The target is a CBS domain-containing protein.

Target sequence: MRVSEGMSSLVLMIGPGHTLRQAARLMAARKVGAAVVHDADSQGYGILTERDILRSIAAEQDPDVEIAGDHLTRDVVFADPAWSLDDAAAAMLRGGFRHLIVTSGGGVAGILSMRDVVRCWSDQHITV

Starting minibinder sequence: DEEEEKLEKYRKELKKFKKLVDLLEDNKDLSDEEFLKLMEETDSIIAKLMSYASHHSSHHSIHSLFKLIDRYFEIEEKFFEKLVQD

Predicted complex (target, then binder):
Amino acid sequence: MRVSEGMSSLVLMIGPGHTLRQAARLMAARKVGAAVVHDADSQGYGILTERDILRSIAAEQDPDVEIAGDHLTRDVVFADPAWSLDDAAAAMLRGGFRHLIVTSGGGVAGILSMRDVVRCWSDQHITV
Amino acid sequence: DEEEEKLEKYRKELKKFKKLVDLLEDNKDLSDEEFLKLMEETDSIIAKLMSYASHHSSHHSIHSLFKLIDRYFEIEEKFFEKLVQD
């Protein structure tokens, strides 16, 4: 099974200047646990997750002041839609990440999560 | 028997995961920091379970792992919504 079959193509894109509360509300409205952060000036992609926001709040920071650019994960692993899910899982385990950005044709095609991988593995074993 | 030994290790880790999910679900006296610390301990166990499942996918049930992961992520989402909404 390939990354393209397990990934979510509904990608929430935000800027680094979004507050953590703005990001959290967008994540809740879209029912996603992660947002891709793109800063045209820095020319990079990062991932902001629910867990990143939780860490900030648990540290007693103000989500109306804190911004996505200061809390995102910069060392993002990019996956190809044609990768096997097993290779994607291995990349997550090696890097300690729960999400990968999937890229195709020079752009973001989707996000693959640890939950997506296990869901797909479970579906394969159920159909047998 | 190498396969049975690995399956037994998987079952032990799955039991640990279930206990942690039960604790997170039922324990309302944890501070936000304590709750997050327990979730991070649980993430370590999930990584071990996924590593095992990725190498031993033949005919072992992954359904219990998925159900626990699904419960765990729902717990995290509820905790997130609680903290974000004030």

All structures and changes in binding described here were predicted by computation, and none was measured.

The first mutant changed the binder's glutamate 74 to aspartate and was a better predicted binder. Glu74, on helix 3, had no lasting contact with the target, whereas Asp74 formed a salt bridge with the target's Arg115. The shorter side chain probably placed the same charge more usefully. Although the binder's Met50 lost the target's Val117, this became the running best.

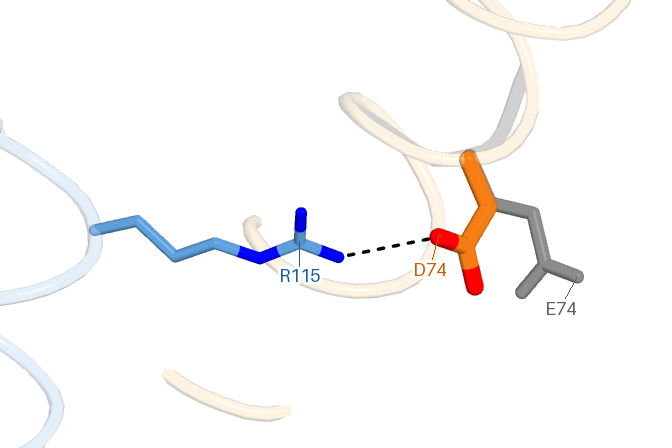
Glutamate 74 to aspartate beside the target's Arg115, with the old side chain gray, the new one orange and target residues blue. In every panel, a dashed line is a polar contact in that particular model; the text follows the consensus of the predictions, so the two can differ.

Replacing isoleucine 62 with leucine, leucine 65 with lysine and phenylalanine 73 with leucine was predicted to be severely damaging. The mutant could not be placed reliably on the target. On helix 3, Ile62 had rested against the target's Trp121 and Ser122, Leu65 had grazed Val118, and Phe73 had lain against Arg98 and Arg115. Losing the aromatic ring or adding positive charge near arginines could have hurt, but the effects were inseparable.

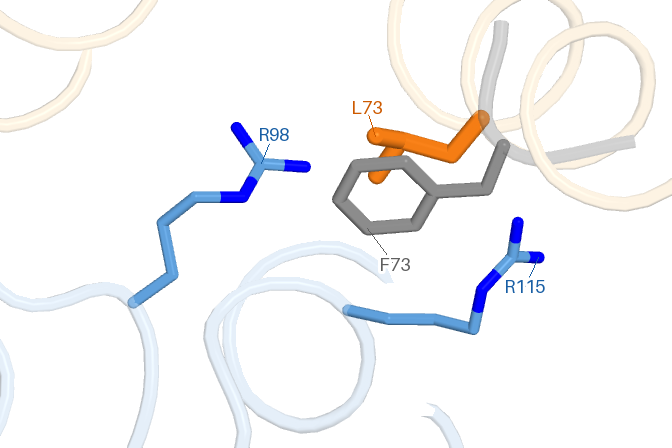
Phenylalanine 73 to leucine, with the target's Arg98 and Arg115.

Changing leucine 36 to isoleucine, on helix 2, gave a poorer predicted binder. Leucine had reached the target's Leu54 and Arg55, while isoleucine kept only Leu54. Branching nearer the backbone may have shortened its reach in this arrangement.

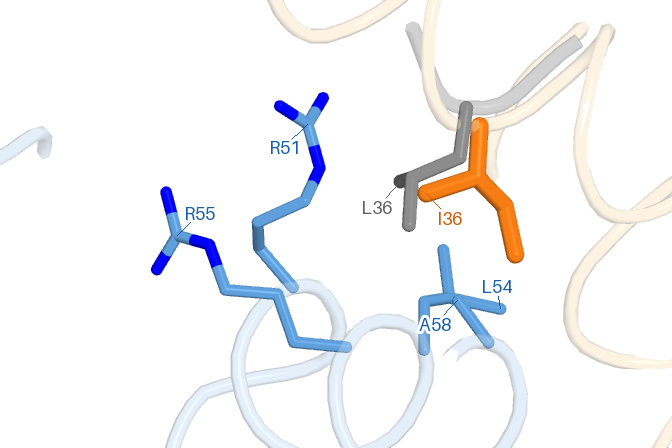
Leucine 36 to isoleucine, with the target's Arg51, Leu54, Arg55 and Ala58.

With valine 84 changed to alanine, the design underperformed badly in silico. Val84, at the end of helix 3, had touched the target's Ala24 and made a backbone hydrogen bond to Arg21. Alanine only brushed Arg21, and the binder shifted on the target, suggesting that this pose relied on the anchor there.

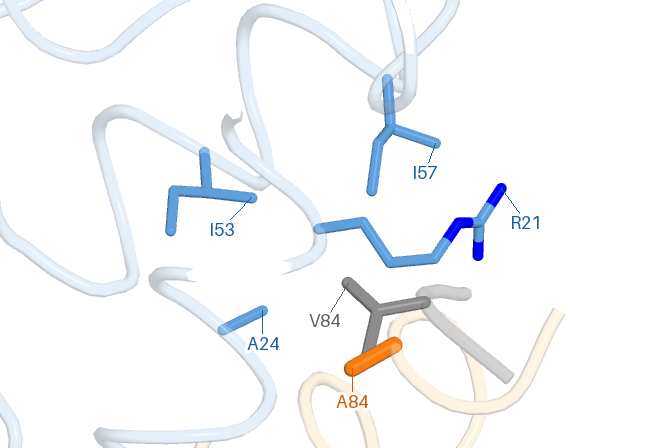
Valine 84 to alanine, with the target's Arg21, Ala24, Ile53 and Ile57.

The replacement of serine 54 with histidine was predicted to be harmless. This helix 2 position traded the target's Trp121 for Asp86, while the binder's Val84 lost its hydrogen bond to Arg21. With no net gain, the running best stayed.

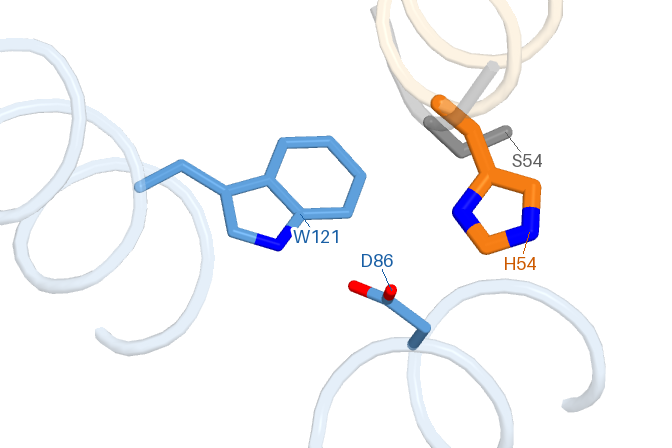
Serine 54 to histidine, with the target's Asp86 and Trp121.

Changing aspartate 70 to leucine was predicted to be advantageous. Asp70, on helix 3, had held the target's Arg115 through a salt bridge and a backbone hydrogen bond; leucine instead settled against Val118 and Arg119. Nonpolar contact was plausibly worth more here, since the binder's Asp74 already offered Arg115 a charge. Elsewhere, the target's Trp121 exchanged the binder's Ala53, Ser54 and Ile62 for Phe66, while the binder's Phe73 reached Met114 and its Glu40 paired with Arg51. Leu70 was carried forward.

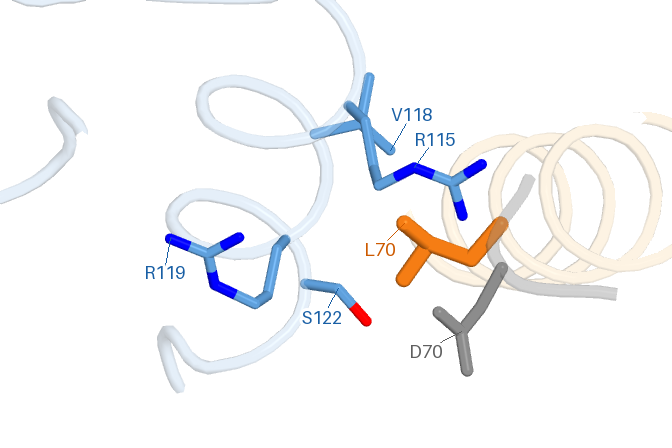
Aspartate 70 to leucine, with the target's Arg115, Val118, Arg119 and Ser122.

Changing histidine 63 to glutamine left the design level by the score. Histidine, on helix 3, had skimmed the target's Ile126, and glutamine hydrogen-bonded to Ser122. That bond may merely have replaced one to water, and the mutant was not kept.

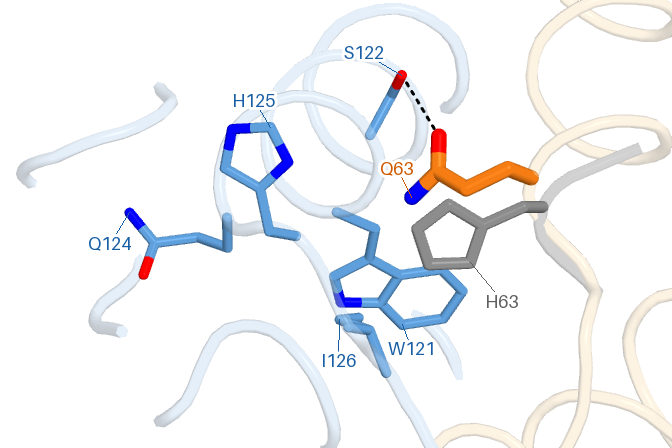
Histidine 63 to glutamine, with the target's Trp121, Ser122, Gln124, His125 and Ile126.

A mutant combining isoleucine 62 to alanine, glutamate 77 to glutamine and phenylalanine 80 to valine outperformed the running best in silico and took its place. Position 62 made no stable contact before or after. Glutamine removed a negative charge near the target's Glu50, and Val80 kept the target's Ala24 and Glu50 while giving up Met27, Ile53 and Leu54. On helix 2, Asp32 gained the target's Ile57 and Ala58 and Phe35 gained Leu54, although Glu40 lost Arg51. Less repulsion or a closer fit could explain the improvement, but no replacement was tested alone.

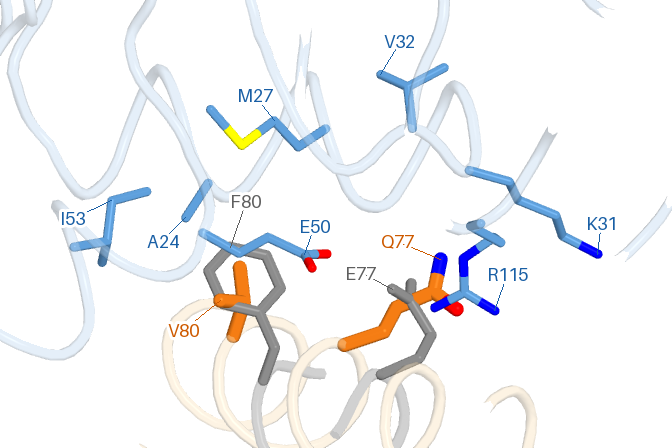
Phenylalanine 80 to valine and glutamate 77 to glutamine, with the target's Ala24, Met27, Lys31, Val32, Glu50, Ile53 and Arg115.

Three replacements on helix 2, leucine 36 to isoleucine, methionine 39 to leucine and methionine 50 to leucine, were together predicted to be tolerated. This time Ile36 kept the target's Leu54, Arg55 and Ala58 and added Arg51, which Leu39 also touched. Leu50 retained Leu93 but lost Met114 and Trp121. Gains and losses may have cancelled, and the running best stood.

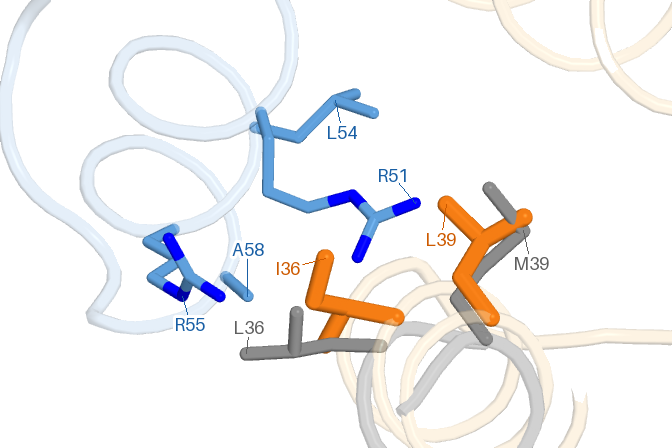
Leucine 36 to isoleucine and methionine 39 to leucine, with the target's Arg51, Leu54, Arg55 and Ala58.

Changing glutamate 33 to arginine, methionine 50 to lysine and phenylalanine 66 to leucine made a far poorer predicted binder, with no dependable bound structure. Glu33 had been marginal, but Met50 had lain against the target's Leu93, Met114 and Trp121, and Phe66 against Val118, Trp121 and Ser122. Putting a charge into that greasy patch while removing a ring was a plausible cause, though neither change was isolated.

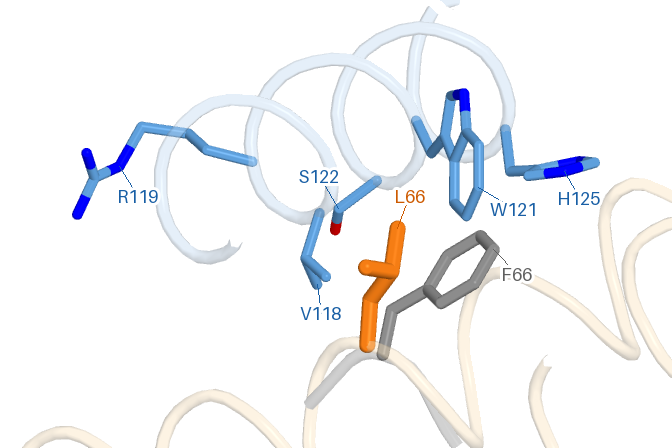
Phenylalanine 66 to leucine, laid onto the earlier design's pose, with the target's Val118, Arg119, Trp121, Ser122 and His125.

The combination of methionine 50 to leucine, glutamate 76 to tyrosine and glutamine 77 to glutamate was inferior by the score. Tyr76 touched the target's Arg51 and Leu54 but gave up glutamate's salt bridges to Arg51 and Arg98. Leu50 missed Trp121, and Glu77 returned a negative charge to the vicinity of Glu50. These changes probably outweighed a new salt bridge from the binder's Asp86 to the target's Arg25.

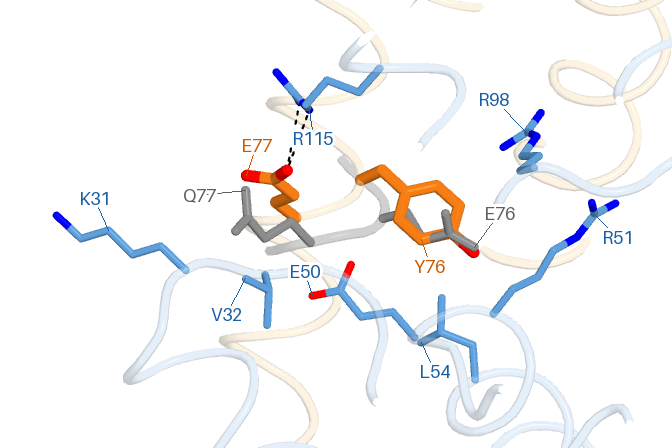
Glutamate 76 to tyrosine and glutamine 77 to glutamate, with the target's Lys31, Val32, Glu50, Arg51, Leu54, Arg98 and Arg115.

Replacing glutamate 33 with aspartate, aspartate 43 with asparagine and valine 84 with alanine was predicted to be harmful. Asp33 sat near the target's like-charged Glu60. Asn43 still met the target's Arg51 and Arg98, but without either salt bridge, while Ala84 kept valine's contacts with Ala24 and Arg25. Poorer charge matching seemed the likeliest cause, and the binder's Asp32 and Phe35 also lost their contacts.

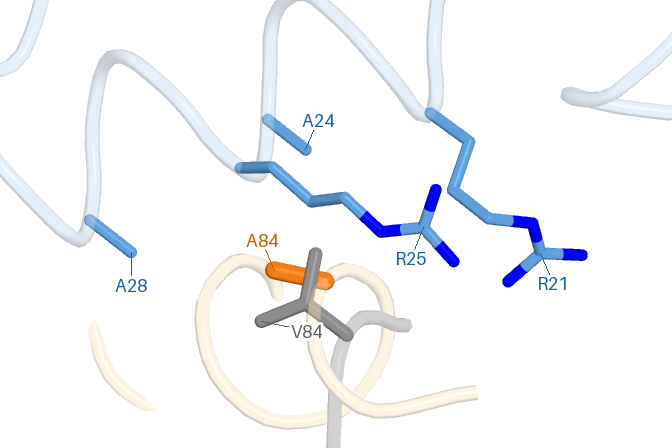
Valine 84 to alanine, with the target's Arg21, Ala24, Arg25 and Ala28.

A mutant carrying methionine 50 to phenylalanine, leucine 70 to alanine and valine 84 to alanine underperformed in silico. Phe50 kept the target's Leu93 and Trp121 but not Met114, and Ala70 no longer reached Val118. Ala84 held its place, so thinner coverage of the target's hydrophobic patch probably accounted for the decline.

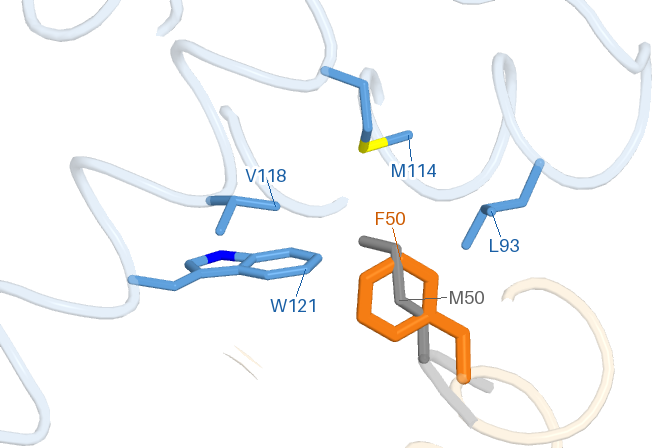
Methionine 50 to phenylalanine, with the target's Leu93, Met114, Val118 and Trp121.

Changing aspartate 32 to tryptophan, histidine 63 to methionine and glutamine 77 to tryptophan produced a poorer predicted binder. Trp32 added the target's Leu54, Met63 lay against Ser122 and His125, and Trp77 covered Met27, Ala28, Lys31 and Val32, where glutamine had made only glancing contact. The binder's Glu76 lost some contact with the target's Arg51, but otherwise the contacts did not explain the result.

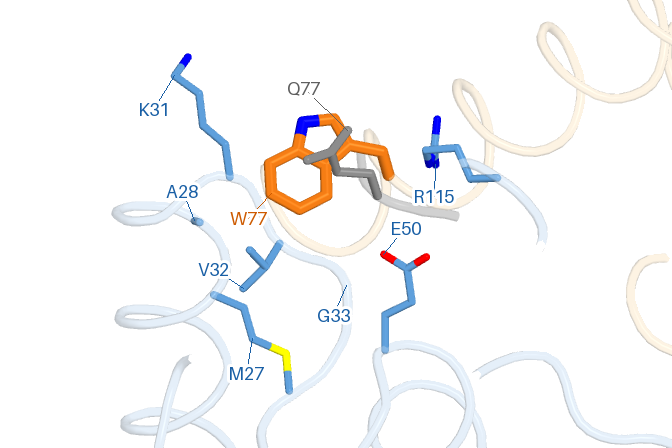
Glutamine 77 to tryptophan, with the target's Met27, Ala28, Lys31, Val32, Gly33, Glu50 and Arg115.

Histidine 63 to glutamine, tried on the current running best, was predicted to be neutral. Glutamine hydrogen-bonded to the target's Ser122, including its backbone, where histidine had just brushed Ile126. Polar bonds at this edge again seemed to add little, and His63 stayed.

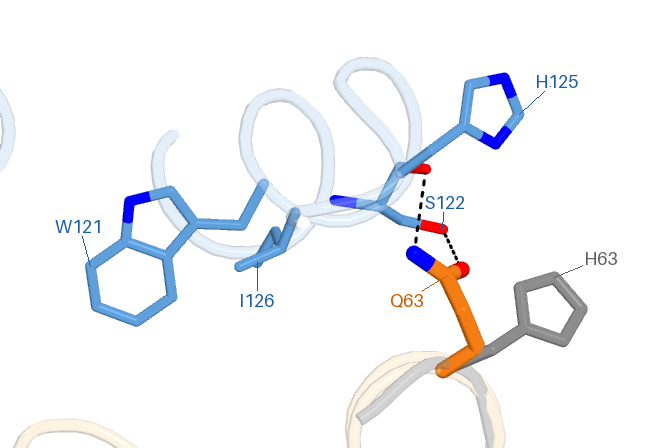
Histidine 63 to glutamine, with the target's Trp121, Ser122, His125 and Ile126.

Valine 84 to alanine, on its own, was predicted to be tolerated and was not adopted. Ala84 preserved the contacts with the target's Ala24 and Arg25 and added a backbone hydrogen bond to Arg25. Its earlier severe cost therefore appeared to depend on the surrounding design. The result also pointed to the accompanying replacements as the problem in the two triple mutants containing Ala84.

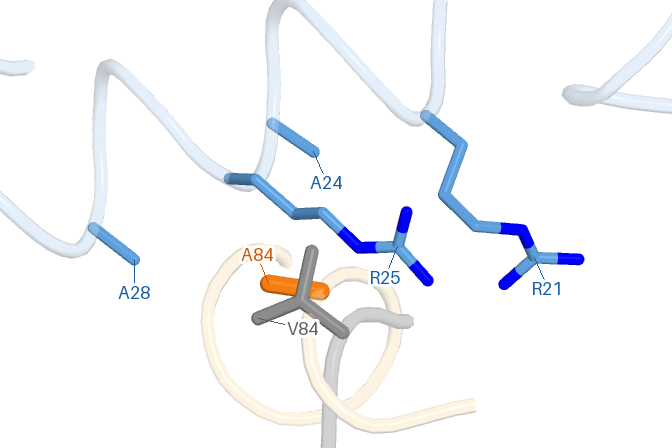
Valine 84 to alanine, with the target's Arg21, Ala24, Arg25 and Ala28.

The best design overall carried Ala62, Leu70, Asp74, Gln77 and Val80. It was a far better predicted binder than the start, with a confidently modelled interface.

Final sequence: DEEEEKLEKYRKELKKFKKLVDLLEDNKDLSDEEFLKLMEETDSIIAKLMSYASHHSSHHSAHSLFKLILRYFDIEQKFVEKLVQD

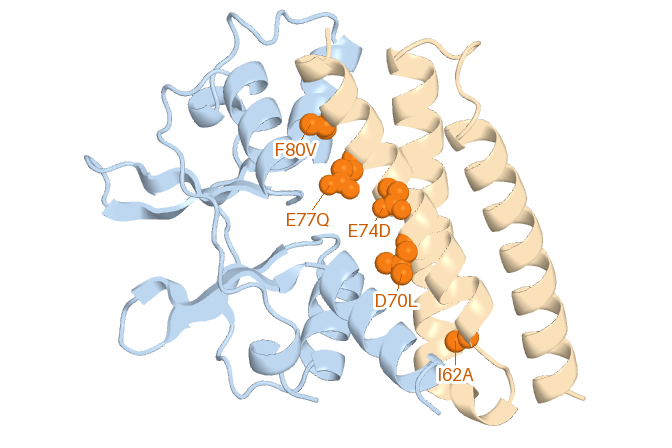
The final complex, with the target pale blue, the binder pale orange and side chains that differ from the start as orange spheres.

The predictions favored acidic partners for the target's arginines: Asp43 and Glu76 for Arg51 and Arg98, Asp74 for Arg115, and Glu40 for Arg55. They also favored nonpolar cover in two regions. The binder's Met50, Phe66, Ile69, Leu70 and Phe73 covered the target's Leu93, Met114, Val118 and Trp121, while Phe35, Leu36, Phe79 and Leu83 covered Leu54 and Ile57. Modest side chains at binder positions 80 and 84 sufficed beside the target's Ala24, and the best design had neutral Gln77 near the target's Glu50.

On evidence drawn mostly from combined replacements, the predictions argued against removing the charge at binder positions 43 and 76, placing lysine in the hydrophobic patch, and shrinking Phe66, Leu70 or Phe73. Neither added bulk at the edges nor extra hydrogen bonds to the target's Ser122 improved predicted binding.